# Interface mutations in a minibinder against odorant-binding protein 56a

The starting design was an 80-residue, three-helix minibinder modelled against putative odorant-binding protein 56a from Aedini mosquitoes. None of the binders was made or assayed; all structures and binding effects were computed.

Target sequence: MTSIRLLGLIVFAGVLGQCASQISSDDAKKIDDYRKECVELSDVSVESAVKIHSGVEIEDPDWSTKRYVQCFFQKMQFMDENGVMLKDAVVEFFSRIQDESRAKAMVQNCDIQKENPLDTAYAVLVCYQRNKN

Starting design: SAEEEAERAARETIRELERLLEDLKSGRKTARQANRELKAIFAEFQKNKAPKMSPKLREVVAEAFLDMFFIVEFEYADNN

The predicted pose of the binder on its target:
Amino acid sequence: MTSIRLLGLIVFAGVLGQCASQISSDDAKKIDDYRKECVELSDVSVESAVKIHSGVEIEDPDWSTKRYVQCFFQKMQFMDENGVMLKDAVVEFFSRIQDESRAKAMVQNCDIQKENPLDTAYAVLVCYQRNKN
Amino acid sequence: SAEEEAERAARETIRELERLLEDLKSGRKTARQANRELKAIFAEFQKNKAPKMSPKLREVVAEAFLDMFFIVEFEYADNN
Repeated sequence: MTSIRLLGLIVFAGVLGQCASQISSDDAKKIDDYRKECVELSDVSVESAVKIHSGVEIEDPDWSTKRYVQCFFQKMQFMDENGVMLKDAVVEFFSRIQDESRAKAMVQNCDIQKENPLDTAYAVLVCYQRNKN
Repeated sequence: SAEEEAERAARETIRELERLLEDLKSGRKTARQANRELKAIFAEFQKNKAPKMSPKLREVVAEAFLDMFFIVEFEYADNN
């Protein structure tokens, strides 16, 4: 029997409250909750969610992957209920964790609109990830 | 056995992530440095370790990676 309990050591249990960035510990916890909720709601695989947040490009993203991104953007108030990107809110948030001029450039370079909110969210995410490097 | 080897690889990966987190918390590494190392650890995991693991074991380790990428991105961001 493979012992998953040996790997059940929650190495990260204490991390959520200690942040060096300009995001409060309460906000960091909220964002972590959004991530976990959106994994559950979208049915995205955890491995795909890791690729999304690591910037590893997914060659043929399925609907669950795009649902995850839309869910996360909407929870974060980066995208409204109609699938429109709330660019000022994105700039405001990312200005807390990176330089404001870089945040503005990222949002400006990634002003993408697709036919539907799922494709919009995913295309914008990929663009943001490319602009962080 | 193959199962034992996969479990050892998973534990090694978790310990690597723990060390990286300690380096980040102590200030020995910046968020940018930690992000680069985290990507390298994840790439090695996907290439050489994940294929040998059961789906359930892969998921447990992938959750640790997800936590780490979130921490680096949102908690220790390199804003200054």

Helix 3 formed most of the interface. Binder A62, F65, L66 and F69 covered the target's V46 to S54 stretch, F70 lay against target I31 and D32, and F74 met target I23 and F93. Helix 2 joined in at target V50 and K51, the binder's C-terminal loop reached target I97, and helix 1 rested on the target's hydrophobic N-terminal segment. Each design was built from, and compared with, the best one up to that point, called the template.

## Helices 1 and 3

E3->D, in helix 1, was predicted to improve binding and was carried forward. Neither acid made a lasting contact with the target, and binder E18 lost its packing against target V11. The contacts did not explain the gain.

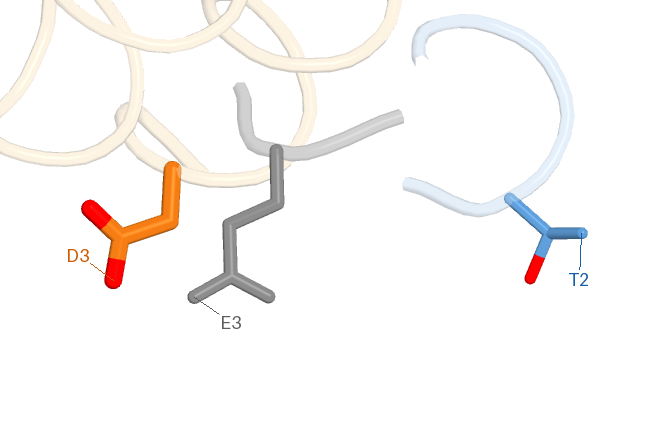
E3->D near target T2, with the old side chain in gray, the new one in orange and target residues in blue. Each close-up shows one of several predicted models, with close polar atoms joined by dashes; only those that persist from model to model count as bonds in the text.

V60->E, in helix 3, left predicted affinity about the same, and the template was kept. Valine had no consistent target partner, and the longer glutamate only grazed target M1 and I4.

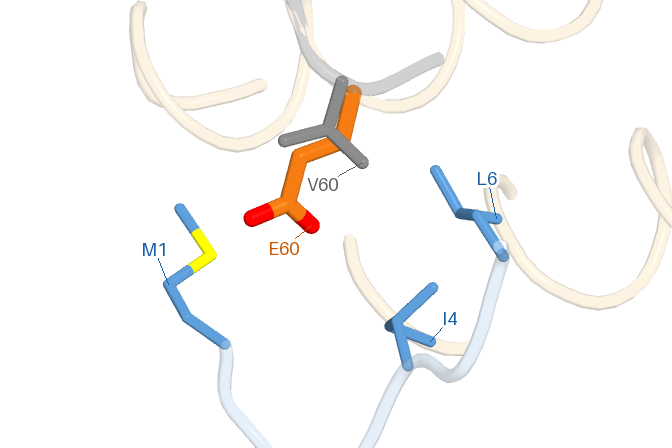
V60->E with target M1, I4 and L6.

With E18->L in helix 1 and A62->L in helix 3, predicted affinity rose, and both entered the template. The binder shifted, and L18 packed against target F12 and L16, where glutamate had made no stable contact. Binder A62 had met target V46 and E47, whereas L62 met E47 and V50. Either leucine could have buried more nonpolar surface, and this design did not separate their effects.

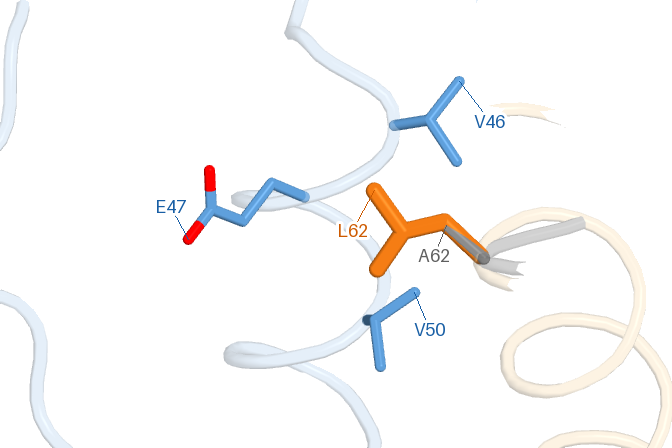
A62->L with target V46, E47 and V50, the old binder superposed on the new pose.

## The edges of the interface

R32->E, in helix 2, was predicted to impair binding and was not kept. Binder R32 had sat near the like-charged target R102. Reversing the charge might have created an attraction, but glutamate found no regular partner, and the contacts offered no clear cause for the loss.

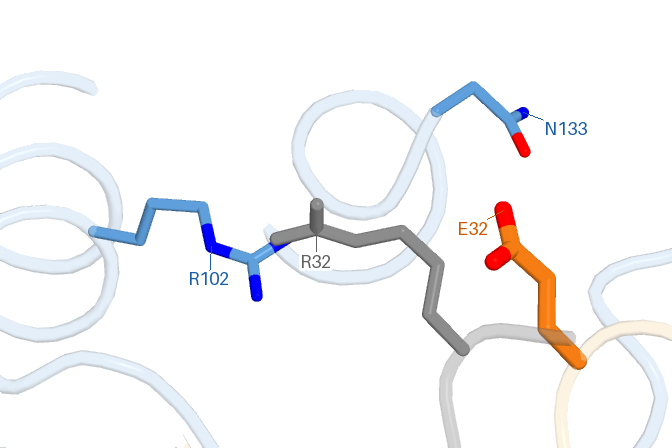
R32->E with target R102 and N133.

The design combining L18->E in helix 1 with D78->G in the terminal loop was superior by the score and became the template. The pose changed, and the restored glutamate gave up leucine's contacts with target F12 and L16. Binder G78 brushed target I97, whereas aspartate had lacked a partner. Glycine may have let the loop settle more easily, although neither mutation was examined alone.

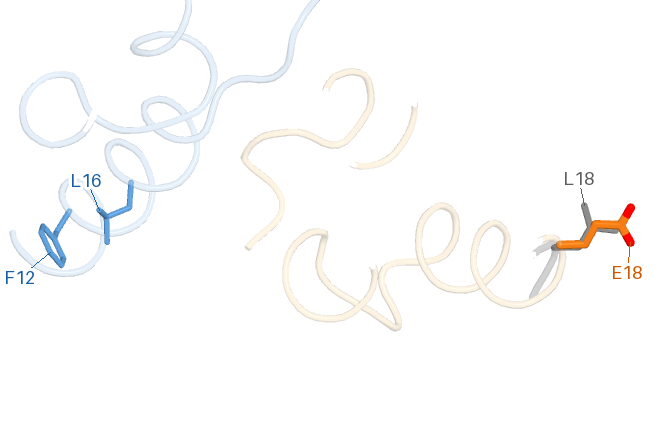
L18->E with target F12 and L16.

## Along helix 3

Predicted affinity fell sharply with L62->V, so leucine stayed. In the template, L62 spanned target V46, E47 and V50; valine kept V46 and E47 but missed V50. Binder F42 also lost target K51 and V56, and binder E59 lost target V46. The shorter, beta-branched side chain probably could not fill this site, loosening the packing around it.

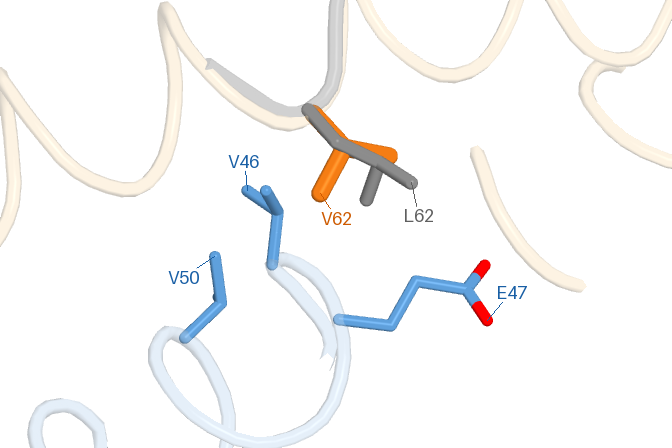
L62->V with target V46, E47 and V50, the old binder superposed on the new pose.

V60->E, repeated on the current template, was predicted to boost binding and was adopted. Valine again had no persistent contact, and glutamate only skimmed target T2, too little to account for the gain. The difference from the earlier result suggested that the effect depended on the surrounding sequence or pose.

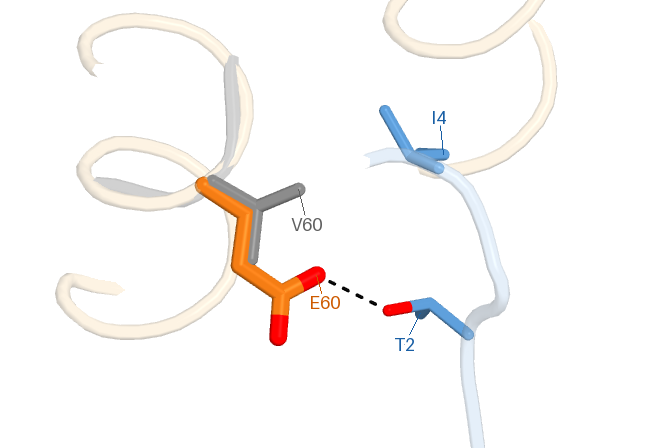
V60->E with target T2 and I4, the old binder superposed on the new pose.

Together, E63->R and F74->A were predicted to diminish binding greatly, and both were discarded. Binder E63 had formed a salt bridge with target R5; arginine retained only the packing against target V46. The F74 ring had nestled among target I31, F72 and F93, whereas alanine scarcely reached target I23. The binder moved, and the backbone hydrogen bonds from its residues 74 and 75 to target S21 disappeared. Losing the aromatic packing, the charge pair or both could have been responsible.

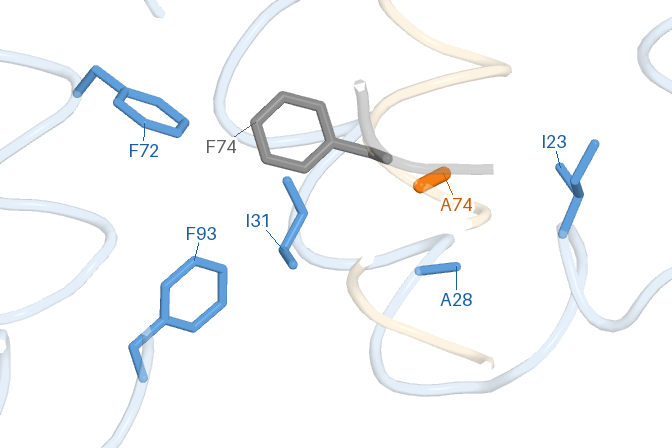
F74->A with target I23, A28, I31, F72 and F93.

## Helix 2 and the C-terminal region

Q46->L, in helix 2, was predicted to be harmless but offered no advantage, so the template stood. Glutamine's hydrogen bond to target E47 gave way to glancing contacts with target E47 and K51, while binder L57 picked up target I4. These changes may have offset one another.

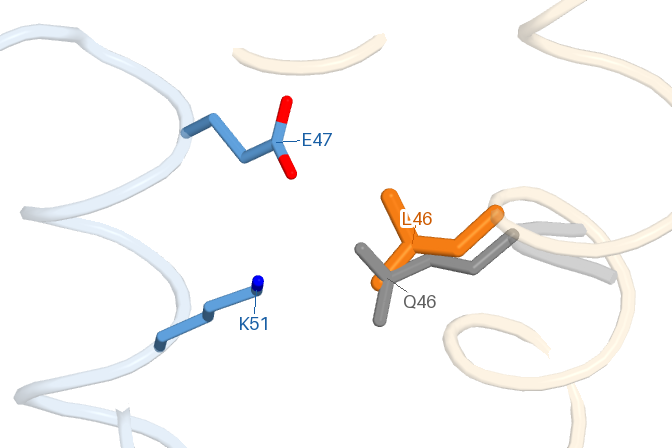
Q46->L with target E47 and K51.

A77->L, in the terminal loop, was far inferior by the score and was dropped. Alanine had fitted against target I23 and I97, its backbone hydrogen-bonded to that of target Q22. Leucine lost that bond and lay against target F94, I97 and K132. In the altered pose, binder L62 left target V50 and binder F74 lost its backbone bond to target S21. The extra bulk apparently displaced the loop, with effects extending along helix 3.

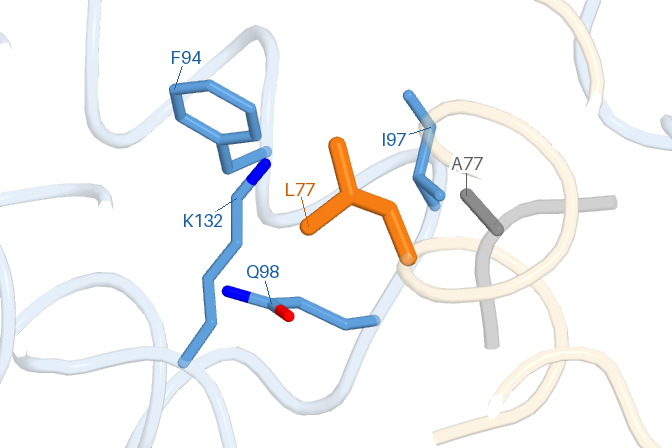
A77->L with target F94, I97, Q98 and K132, the old binder superposed on the new pose.

F70->R, in helix 3, was predicted to be very harmful, and phenylalanine was retained. Arginine preserved the contacts with target I31 and D32, added target R35 and even formed a salt bridge with D32. However, binder D67 now lay near that same acid, and binder F74 and E75 lost their backbone bonds to target S21. A flexible, charged side chain seemed a poor substitute for the ring, despite new contacts elsewhere.

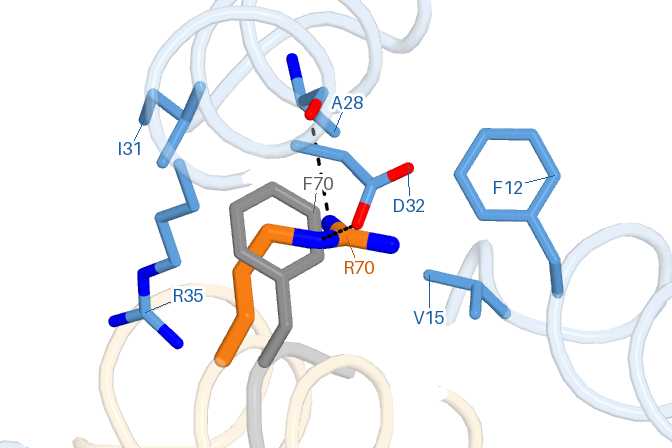
F70->R with target F12, V15, A28, I31, D32 and R35.

## Positions flanking helix 3

Predicted affinity hardly moved with R19->E in helix 1, which was not carried forward. Neither residue engaged the target. The pose shifted, binder F74 gained target I23, and the backbone bonds to target S21 were again lost. Their loss alone was therefore unlikely to explain the earlier large declines.

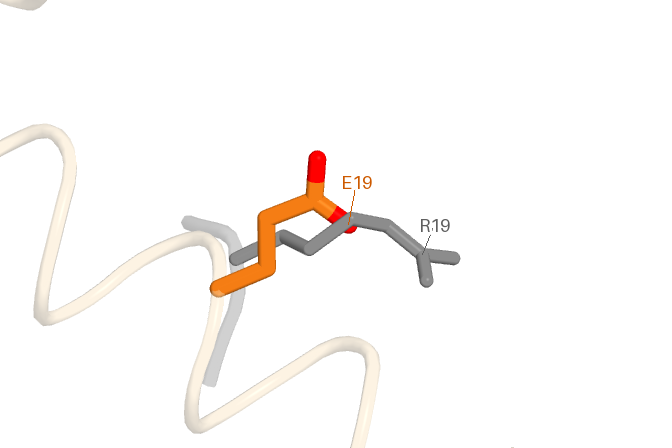
R19->E, with no target residue near enough to be drawn.

A43->I, in helix 2, was predicted to be helpful and joined the template. Alanine had made no lasting contact, but isoleucine packed against target V56, as binder K39 now did too. The larger aliphatic side chain probably extended the buried hydrophobic surface onto this target loop.

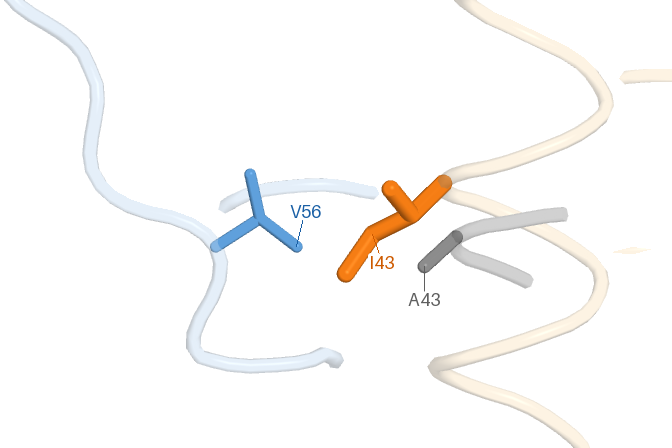
A43->I with target V56.

When K39->M in helix 2 was paired with A77->W in the terminal loop, predicted affinity fell steeply, and neither was kept. Methionine preserved lysine's contact with target V56 and added S54, but binder I43 lost V56. Tryptophan left alanine's site at target I23 and I97 for target N133. As with A77->L, this suggested limited room at position 77, though methionine may have contributed.

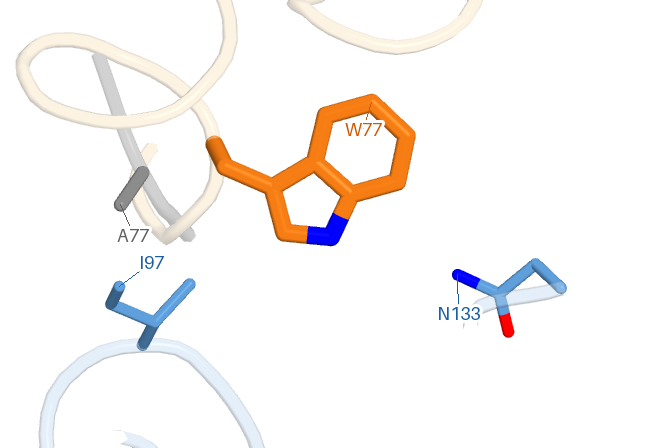
A77->W with target I97 and N133, the old binder superposed on the new pose.

## Facing the target helix from V46 to S54

The helix 2 mutations A34->T and Q46->L gave a design comparable by the score, leaving the template unchanged. Position 34 had no regular target partner before or after. Leucine at 46 maintained packing against target E47 without glutamine's hydrogen bond, and binder F69 lost target H53. For a second time, that hydrogen bond appeared dispensable.

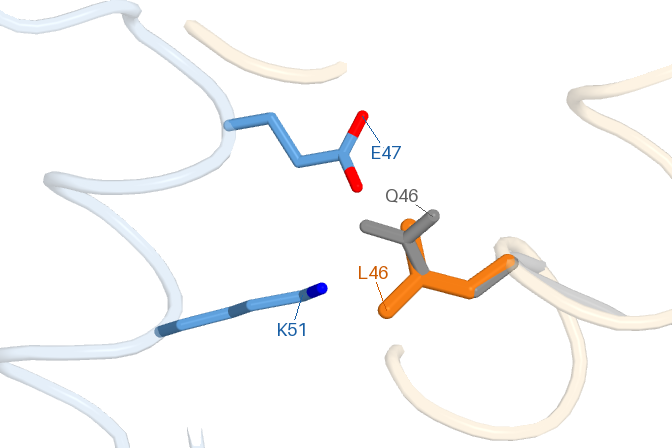
Q46->L with target E47 and K51, the old binder superposed on the new pose.

L66->I, in helix 3, was predicted to have little effect on binding, and leucine remained. Both isomers packed against target R35, A49 and V50, suggesting that the site accepted either shape. Binder F65 lost target V50 and binder F69 lost target H53, without evident cost.

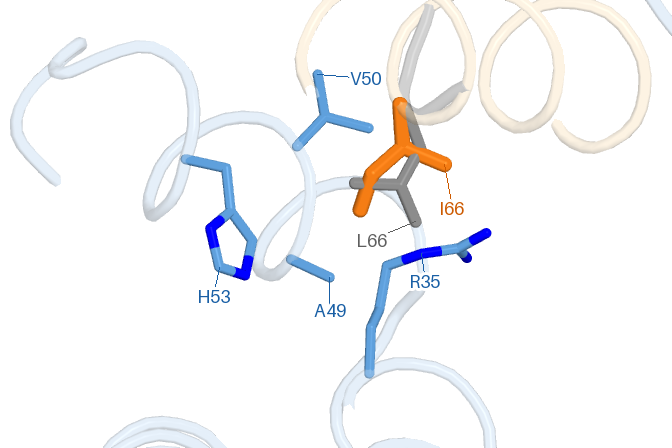
L66->I with target R35, A49, V50 and H53, the old binder superposed on the new pose.

## The whole interface

The best design was the template established by A43->I. It carried E3->D, A43->I, V60->E, A62->L and D78->G, was far superior to the start by the score, and had a confidently predicted interface.

Final sequence: SADEEAERAARETIRELERLLEDLKSGRKTARQANRELKAIFIEFQKNKAPKMSPKLREEVLEAFLDMFFIVEFEYAGNN

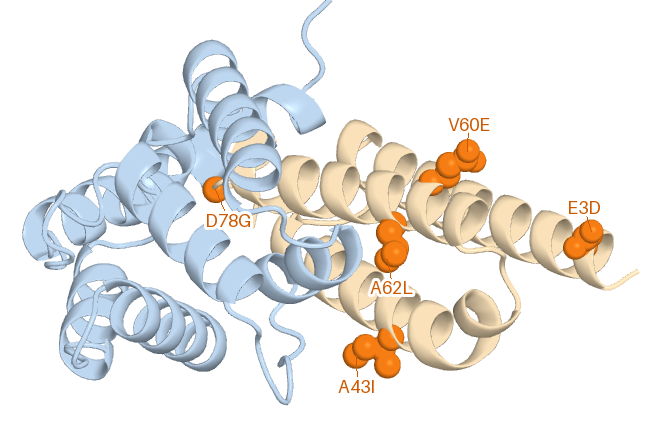
The final complex, with the target in pale blue, the binder in pale orange and side chains that differ from the start as orange spheres.

The predictions favored a hydrophobic face over the target's V46 to V56 stretch: leucine rather than valine at binder position 62, isoleucine rather than alanine at 43, and either leucine or isoleucine at 66. Binder F42, F65 and F69 completed this face but were never varied. Phenylalanine was preferred at binder position 70, against target I31 and F72, and probably at 74, against target I23, I31 and F93. Binder position 77 favored a small alanine beside target I23 and I97. Binder D67 and E73 formed salt bridges with target R35 and K132, respectively, although their contributions were not isolated.

The predictions argued against shortening binder L62, enlarging A77, replacing F70 with arginine, reversing the charge of R32, or removing the F74 ring together with the E63 acid. Overall, they favored nonpolar side chains sized to fit their sites, and an added salt bridge was no guarantee of a better design.